# Antibody Fv variants against RimP

The starting design is an antibody Fv modelled against ribosome maturation factor RimP from Bacteroidota, where it spans a helix and the neighbouring strands. All structures and binding effects here come from computation, not experiment.

Target: MLSKELLKEWVNEVLENTDRFLVDIAIKNDDLILVFLDSDTSLNIDHCVEVSRHIESKLNRDEEDYELRVSSSGLDHPLSLPRQYVKNIGRSIRLELNDGSSHLGKIISADEQQVTIVEIVEKKRNKIKQQETAGELTVAYSDIKEGWPVISFN

Starting design: VH: QVQLQQSGPRLVRPSQTLSLTCAISGDSITSSRIYWSWIRQSPSRGLEWLGRTSYRSSWYNDYAVSVKSRITVNPDTSRNQFTLQLNSVTPEDTALYYCARTGKIYNVYYFDYWGQGTLVTVSS VL: QSALTQPASVSGSPGQSITISCTGTSSDVGVSIIVSWYQQHPDKAPKVLLYDSNKRASGVSSRFSGSKSGNTASLTISGLQAEDQADYHCSSTTLNGNTVFGGGTKLTVL

Structure prediction before any mutation:
């Protein structure tokens, strides 16, 4: 039976000495394999095809009992690794914490244990809504339920 | 010889549900490594992929981000057909709708057989 | 705005070769340069010409060929004929699994 550990080994053979890394592998119903990649810089479809081709070279590509999908963990997935938070320094993120609070801010630093943001809050001045920066917030990754990248805020 | 025959109403009122059917002949909706897609075409946006369904040991659906909250693609194995449901339509959903048989090479999809097209107008 | 950019129109005379480009745009969502190409005559459904950038679909003339370089794919039609007058679309898949199409190119045969 195909295992996550074996799939991780094969993926990492392709990613060795690159700035690309494995984010996650999911196997559904023993017939759908999802492989999520990210990169310190940028990821394109050719990088995903390279990994897909390598995995299929290890498997019988005529075997019709599985579906393999290799994709980026882009804006449609929450950040799950410290390396992804580091990659997003300078970008805005929405943090949902385990205590139920939600925080919007720009990442100013991140390491293997925690991330620091400058919060963006909405305030009303003279009945006009405005976004303002608040103080810094430092959060351990263990306190984060979900972290979502955002494309832009006005 | 694969053929896709579309059917469904051509006029839908705003806020209602658009529903179209694609009947497949010359292939099976459960064919291995085959996907079944809905695509639409309008003068303002050109061709747009909406979603697809596929069968392994179960059904898997993938939807375009732009319509994900409103779309459902439903396979019907007994009739060898699949349907598009698009909820809460507006005049911007006015388009020529196609179904298509879909192949995949690694991570990239392509459409080798297309239905004849159904022009759907969303208007009061 | 499409994630794949095509010229709006191209023209050529019978017997000439023409090339239609399809270029991935820079964006926060990735765009593959591995494409499929479709021909669409007026009031007709699109018909696949090429997939996997350069593989011809069954029954497609060898006058149609595909290539790619960098983030640009190209469809070349050699020995241009009157019946080649049509709209041409490229398509690919983004990094998140969405399928996208170019804006289309109208080919006029003079």
């Amino acid at each position: 039976m195909l295992s996550k550990e074996l799939l991780k080994e094969w993926v990492n053979e392709v990613l060795e000495n690159t700035d690309r890394f494995l984010v996650d592998i999911a196997i559904k119903n023993d017939d759908l394999i999802l492989v999520f990649l990210d990169s310190d810089t940028s990821l394109n479809i050719d990088h995903c095809v390279e990994v897909s081709r390598h995995i299929e070279s290890k498997l019988n590509r005529d075997e019709e009992d599985y579906e393999l999908r290799v994709s980026s963990s882009g804006l449609d997935h929450p950040l799950s690794l410290p390396r992804q938070y580091v990659k997003n320094i300078g970008r805005s993120i929405r943090l949902e914490l385990n205590d139920g609070s939600s925080h919007l801010g720009k990442i100013i630093s991140a390491d293997e244990q925690q991330v620091t943001i400058v919060e963006i809050v909405e305030k009303k001045r003279n009945k006009i809504k405005q976004q303002e920066t608040a103080g810094e917030l430092t959060v351990a990754y263990s306190d984060i339920k979900e972290g979502w990248p955002v494309i832009s805020f006005n | 010889q694969v053929q896709l025959q579309q059917s469904g109403p051509r006029l839908v009122r705003p806020s209602q549900t658009l529903s179209l059917t694609c009947a497949i002949s010359g292939d099976s909706i459960t064919s291995s490594r085959i996907y079944w897609s809905w695509i639409r075409q309008s003068p303002s946006r050109g061709l747009e992929w909406l979603g697809r369904t596929s069968y392994r040991s179960s059904w898997y659906n993938d939807y375009a981000v732009s319509v994900k909250s409103r779309i459902t693609v439903n396979p019907d194995t007994s009739r060898n057909q699949f349907t598009l449901q698009l909820n809460s339509v507006t005049p911007e959903d006015t388009a020529l709708y196609y179904c298509a048989r879909t192949g995949k090479i690694y991570n990239v999809y392509y459409f080798d057989y297309w239905g004849q097209g159904t022009l759907v107008t969303v208007s009061s | 705005q499409s994630a794949l950019t095509q010229p709006a129109s191209v023209s050529g005379s019978p017997g000439q070769s023409i090339t239609i480009s399809c270029t991935g745009t820079s964006s926060d969502v990735g765009v593959s340069i591995i494409v499929s190409w479709y021909q669409q005559h007026p009031d007709k459904a699109p018909k696949v010409l090429l997939y996997d950038s350069n593989k011809r679909a069954s029954g497609v003339s060898s006058r149609f060929s595909g290539s790619k370089s960098g983030n640009t794919a190209s469809l070349t039609i050699s020995g241009l004929q009157a019946e080649d007058q049509a709209d041409y679309h490229c398509s690919s898949t983004t990094l998140n699994g969405n399928t996208v199409f170019g804006g289309g190119t109208k080919l006029t045969v003079l």

Binder residues carry H: or L: for the heavy or light chain, and target residues have no prefix. Numbering runs sequentially along each chain rather than following an antibody scheme.

CDR-H3 lies on the helix, with H:Tyr106 against Val49, Ser52, Arg53 and Glu56. Along the strands, H:Tyr35, H:Arg56 and H:Lys104 converge on Glu67, while CDR-H2 hydrogen-bonds to Asn29 and Asp31. The light chain covers the start of the helix around Ile45. Each round edits the parent, meaning the best design so far.

## Round 1: H:S57L and H:Y106Q

Computed binding goes down with H:S57L and H:Y106Q, and both are dropped. In the parent, H:Ser57 hydrogen-bonds to Asp31 and H:Tyr106 covers the helix. Leucine lacks the hydroxyl and glutamine offers less nonpolar surface, but the variant cannot be placed reliably, so either explanation is conjecture.

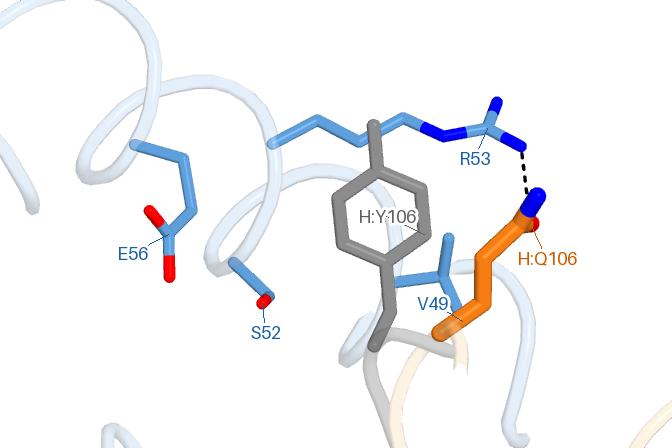
H:Y106Q beside Val49, Ser52, Arg53 and Glu56, with the old side chain gray, the new one orange and target residues blue. Only one of the repeated predictions is pictured each time, with dashes for its possible hydrogen bonds; only those that persist from model to model count as bonds in the text.

## Round 2: L:N54S and L:G97I

L:N54S with L:G97I is predicted to boost binding, and both enter the parent. Position L:54, in CDR-L2, has no lasting contact in either form. In CDR-L3, L:Ile97 rests against Ser71, which glycine does not reach. That packing is the likelier cause, though the edits are not tested separately.

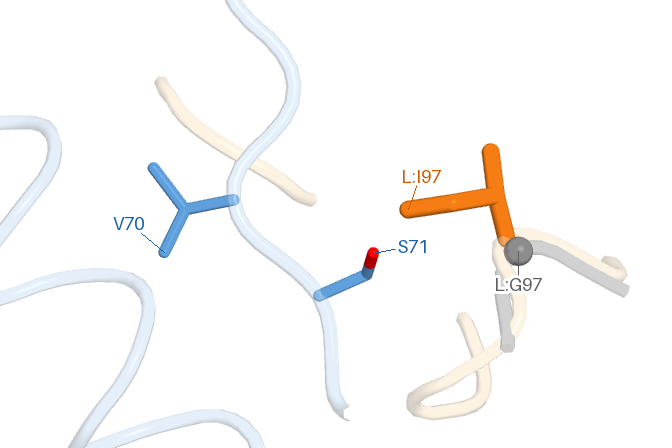
L:G97I beside Val70 and Ser71.

## Round 3: L:I34A and L:L95M

L:I34A with L:L95M is predicted to diminish binding, so the parent stays. L:Ile34 grazes Ile45, Asp46 and Val49, and alanine loses that contact. L:Met95 retains leucine's packing on Leu43, Asn44 and Ile45 and extends to Cys48 and Ser72. Thinner cover of the helix or the cost of ordering a flexible methionine may be responsible.

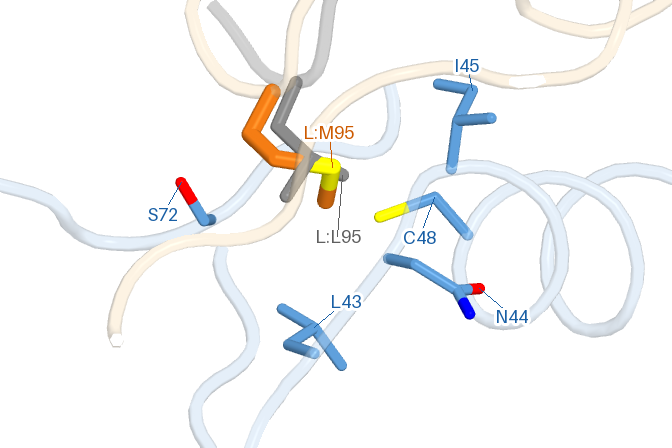
L:L95M among Leu43, Asn44, Ile45, Cys48 and Ser72.

## Round 4: H:Y35H and H:V108L

H:Y35H and H:V108L leave computed binding about level and are not kept. Histidine preserves tyrosine's hydrogen bond to Glu67 without its packing, and H:Leu108 loses valine's faint touch on Ile45. Nearby, H:Lys104 trades its salt bridge to Glu67 for packing, and H:Arg56 reaches Tyr66. These shifts may cancel out.

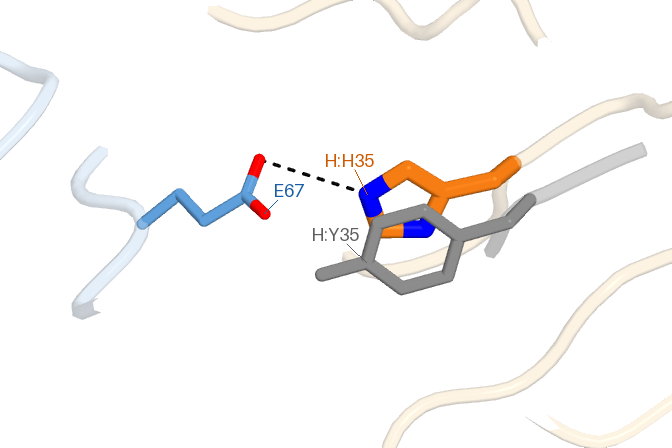
H:Y35H beside Glu67.

## Round 5: H:S54F

With H:S54F, computed binding goes up, and the edit carries forward. Serine at this CDR-H2 position makes no stable contact, whereas phenylalanine lies against Glu67. The ring plausibly fills empty space along the glutamate's nonpolar stem. Hydrogen bonds also appear from H:Tyr109 to Glu67 and from the H:Ser58 backbone to Asp31, although H:Arg52 now sits near the similarly charged Arg69.

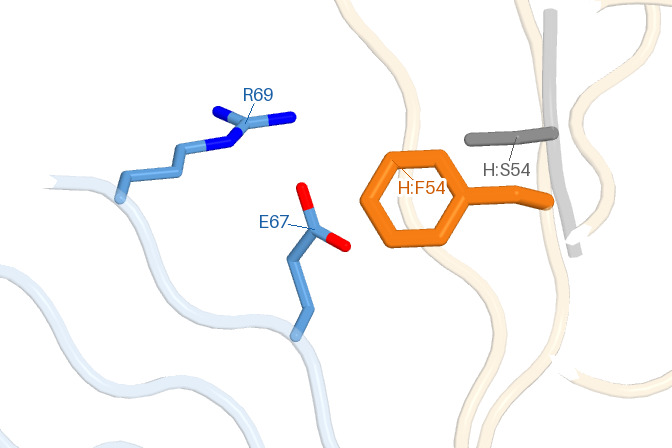
H:S54F beside Glu67 and Arg69.

## Round 6: H:S57I and H:N107T

The pair H:S57I and H:N107T makes little predicted difference to binding and is set aside. H:Ile57 keeps the backbone hydrogen bond to Asp31 and replaces the side-chain bond with packing. H:Thr107 stays on Cys48 and Val49 and adds Ile45, but loses asparagine's bonds to Ser52 and the Val70 backbone. Added packing may offset the lost polar contacts.

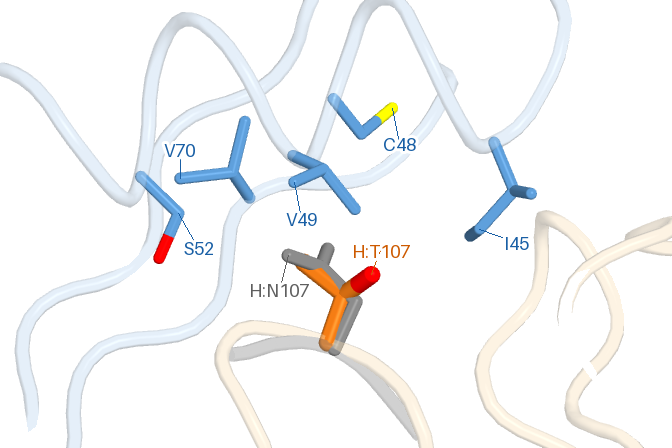
H:N107T among Ile45, Cys48, Val49, Ser52 and Val70.

## Round 7: L:S53N

After L:S53N, computed binding is essentially unchanged, and the parent stands. Neither side chain at this CDR-L2 position engages the target consistently, which probably explains the indifference. L:Leu95 loses its contact with Leu43 at no evident cost.

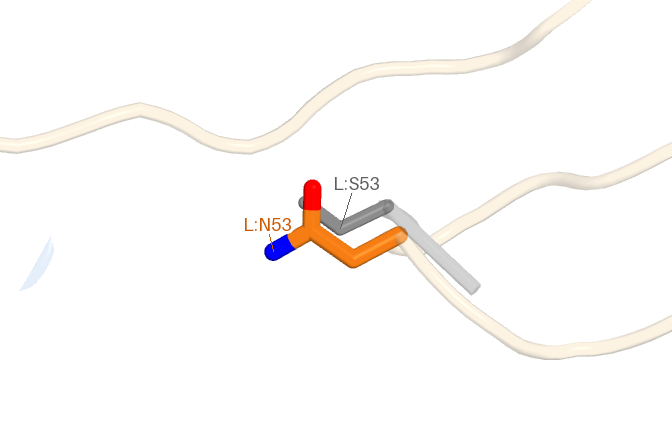
L:S53N, with no target residue close enough to draw.

## Round 8: L:V31N and L:I97H

Together, L:V31N and L:I97H are predicted to boost binding, giving a new parent. L:Val31 only brushes Asn44, while asparagine hydrogen-bonds to it. L:His97 exchanges isoleucine's contact with Ser71 for packing on Arg69 and a hydrogen bond to the Val70 backbone. Both sites appear to suit polar partners, enough to outweigh the loss of the bond between H:Tyr109 and Glu67, but this round cannot divide the credit.

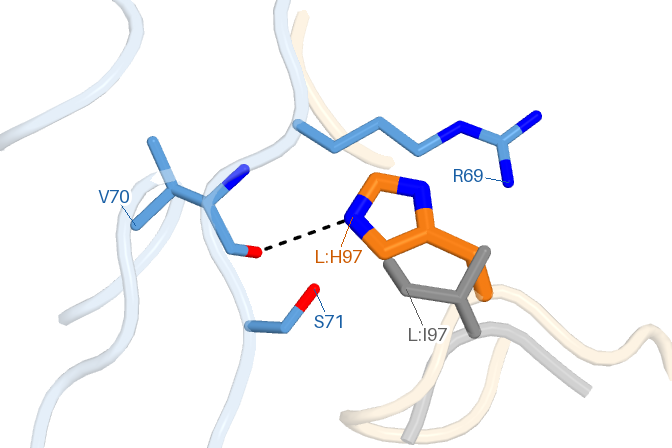
L:I97H beside Arg69, Val70 and Ser71.

## Round 9: H:S32Y and H:R56N

Computed binding holds roughly steady under H:S32Y and H:R56N, and neither is retained. H:Tyr32 swaps serine's hydrogen bond to Asp65 for packing, and takes over the bond that H:Arg56 makes to the Tyr66 backbone. H:Asn56 gives up arginine's salt bridges to Asp65 and Glu67, but touches Glu67 and bonds to the Asp31 backbone. A new salt bridge between H:Arg33 and Glu56 may help compensate.

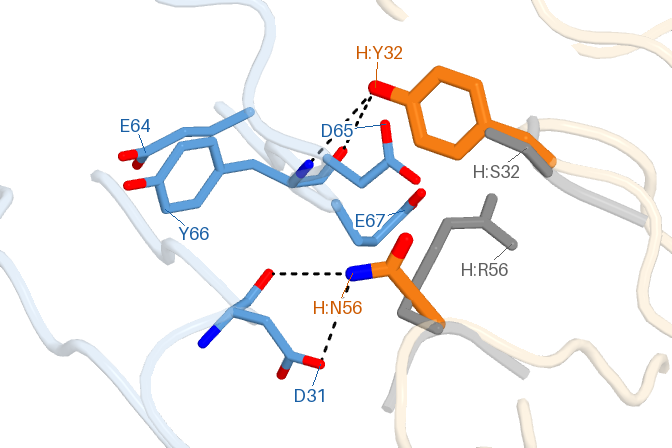
H:R56N and H:S32Y near Asp31, Glu64, Asp65, Tyr66 and Glu67.

## Round 10: L:I33F and L:H97Y

L:I33F and L:H97Y send computed binding down, so both are dropped. L:Tyr97 keeps histidine's contacts and adds packing on Val70 and Ser71, while L:Phe33 loses a marginal contact with Ile45. Its neighbours L:Asn31 and L:Ser32 both let go of Asn44. The bulky phenylalanine may disturb CDR-L1, although the tyrosine could also be responsible.

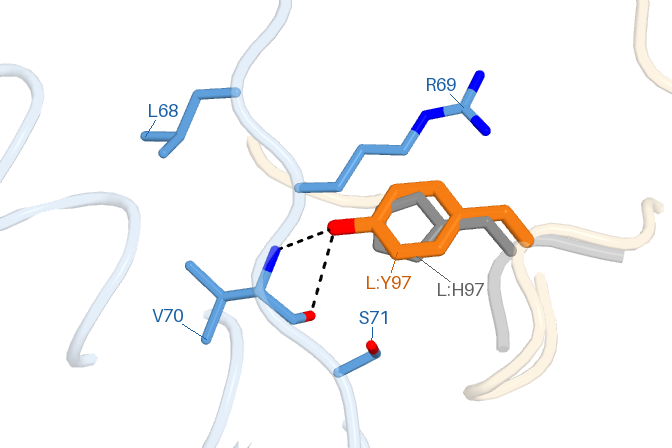
L:H97Y beside Leu68, Arg69, Val70 and Ser71.

## Round 11: L:L95S

On its own, L:L95S is predicted to diminish binding, and leucine stays. L:Leu95 nestles among Leu43, Asn44, Ile45 and Ser72, with a backbone-to-backbone hydrogen bond to Ser72. Serine only skims Ser71 and Ser72, and L:His97 loses its bond to Val70. Leucine's nonpolar bulk probably fills this site and steadies CDR-L3.

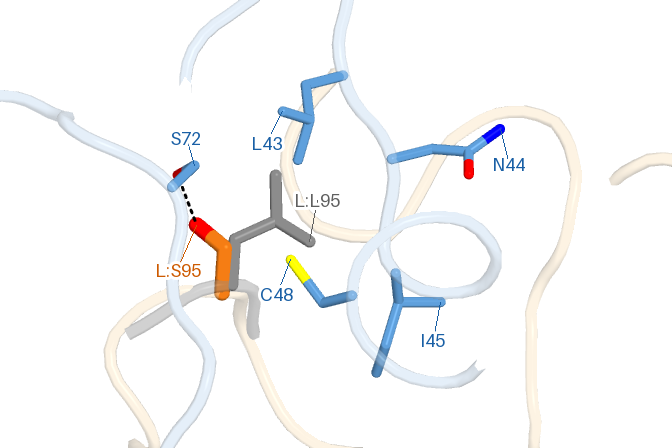
L:L95S among Leu43, Asn44, Ile45, Cys48 and Ser72.

## Round 12: L:N31V

When L:N31V restores the starting residue, computed binding goes down, so asparagine remains. Valine cannot hydrogen-bond to Asn44 through its side chain and merely grazes Ile45. L:Ser32 also shifts from Asn44 and Asp46 to Ile45. This isolates one edit from round 8 and indicates that L:Asn31 contributes in its own right.

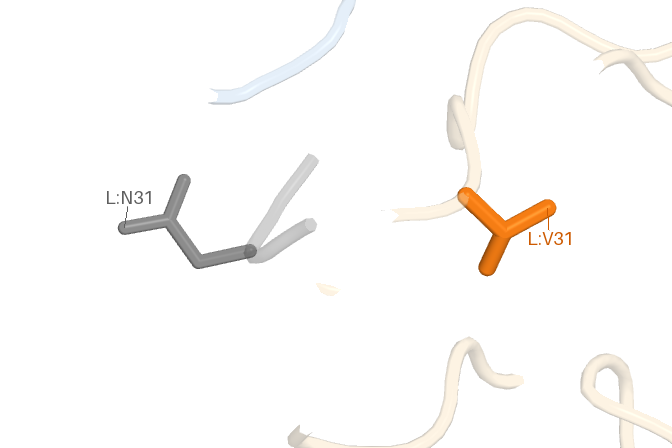
L:N31V with the old binder laid onto the new pose and no target residue close enough to draw.

## Round 13: H:Y106E and L:N31L

Combining H:Y106E with L:N31L is predicted to diminish binding, and the parent is retained. H:Glu106 forms a salt bridge with Arg53 but abandons Val49, Ser52 and Glu56. L:Leu31 loses the hydrogen bond to Asn44 and hardly reaches the surface. Either loss could matter, and the new charge pair apparently does not make up the difference.

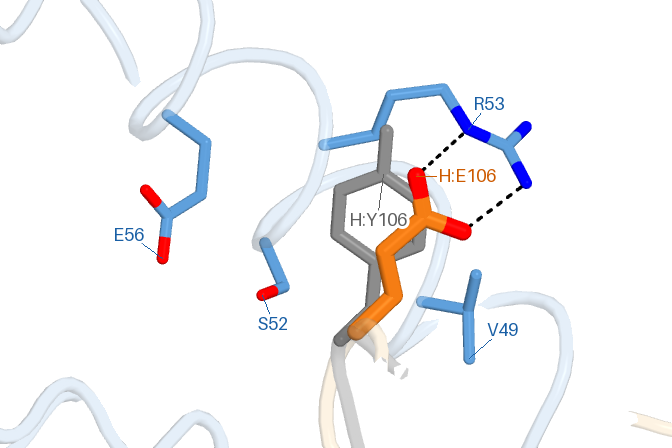
H:Y106E beside Val49, Ser52, Arg53 and Glu56.

## Round 14: H:Y55W and H:Y106L

With H:Y55W and H:Y106L, computed binding stays about the same, and neither carries forward. Both aromatic residues at H:55 just brush Asp65. H:Leu106 loses Glu56 but still covers Val49, Ser52 and Arg53, suggesting that nonpolar bulk matters more here than an aromatic ring.

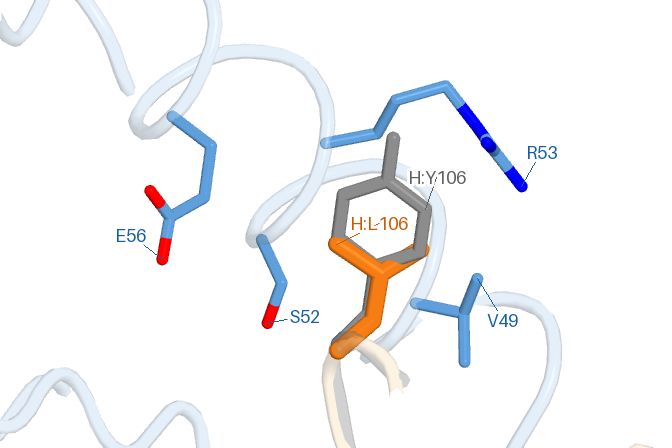
H:Y106L beside Val49, Ser52, Arg53 and Glu56.

## The design with H:S54F, L:V31N, L:N54S and L:G97H

The round 8 variant ranks highest overall. Its predicted binding is far better than that of the starting design, and its interface is modelled with confidence.

Final design: VH: QVQLQQSGPRLVRPSQTLSLTCAISGDSITSSRIYWSWIRQSPSRGLEWLGRTFYRSSWYNDYAVSVKSRITVNPDTSRNQFTLQLNSVTPEDTALYYCARTGKIYNVYYFDYWGQGTLVTVSS VL: QSALTQPASVSGSPGQSITISCTGTSSDVGNSIIVSWYQQHPDKAPKVLLYDSSKRASGVSSRFSGSKSGNTASLTISGLQAEDQADYHCSSTTLNHNTVFGGGTKLTVL

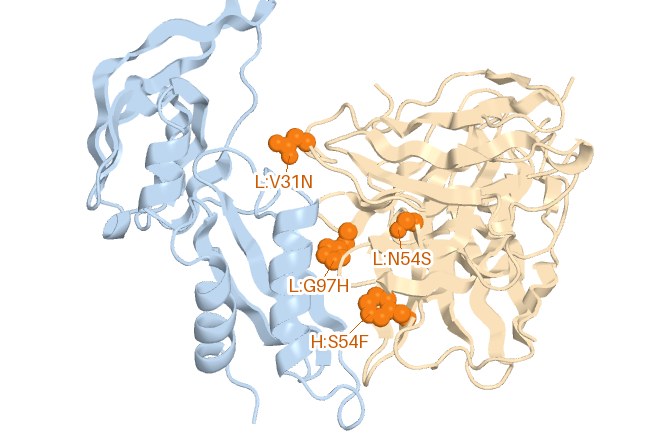
The whole final complex, with the target pale blue, the binder pale orange and side chains that differ from the start as orange spheres.

## What RimP wants from a binder

Around the helix, the predictions favor substantial nonpolar side chains: leucine at L:95 against Leu43 and Ile45, and tyrosine or leucine at H:106 over Val49. At the start of the helix they favor a hydrogen-bonding residue, L:Asn31, facing Asn44.

Along the strands, they favor an aromatic ring at H:54 over Glu67 and Arg69, amid polar partners for Glu67 and Asp31. Histidine at L:97 reaches Arg69 and the Val70 backbone, though its benefit is never isolated. The tested CDR-L2 positions stay out of the interface.

The predictions argue most directly against serine at L:95 and valine at L:31. Glutamine or glutamate at H:106, leucine at L:31, L:I34A with L:L95M, and L:I33F with L:H97Y also look unfavorable, but that evidence comes only from paired edits.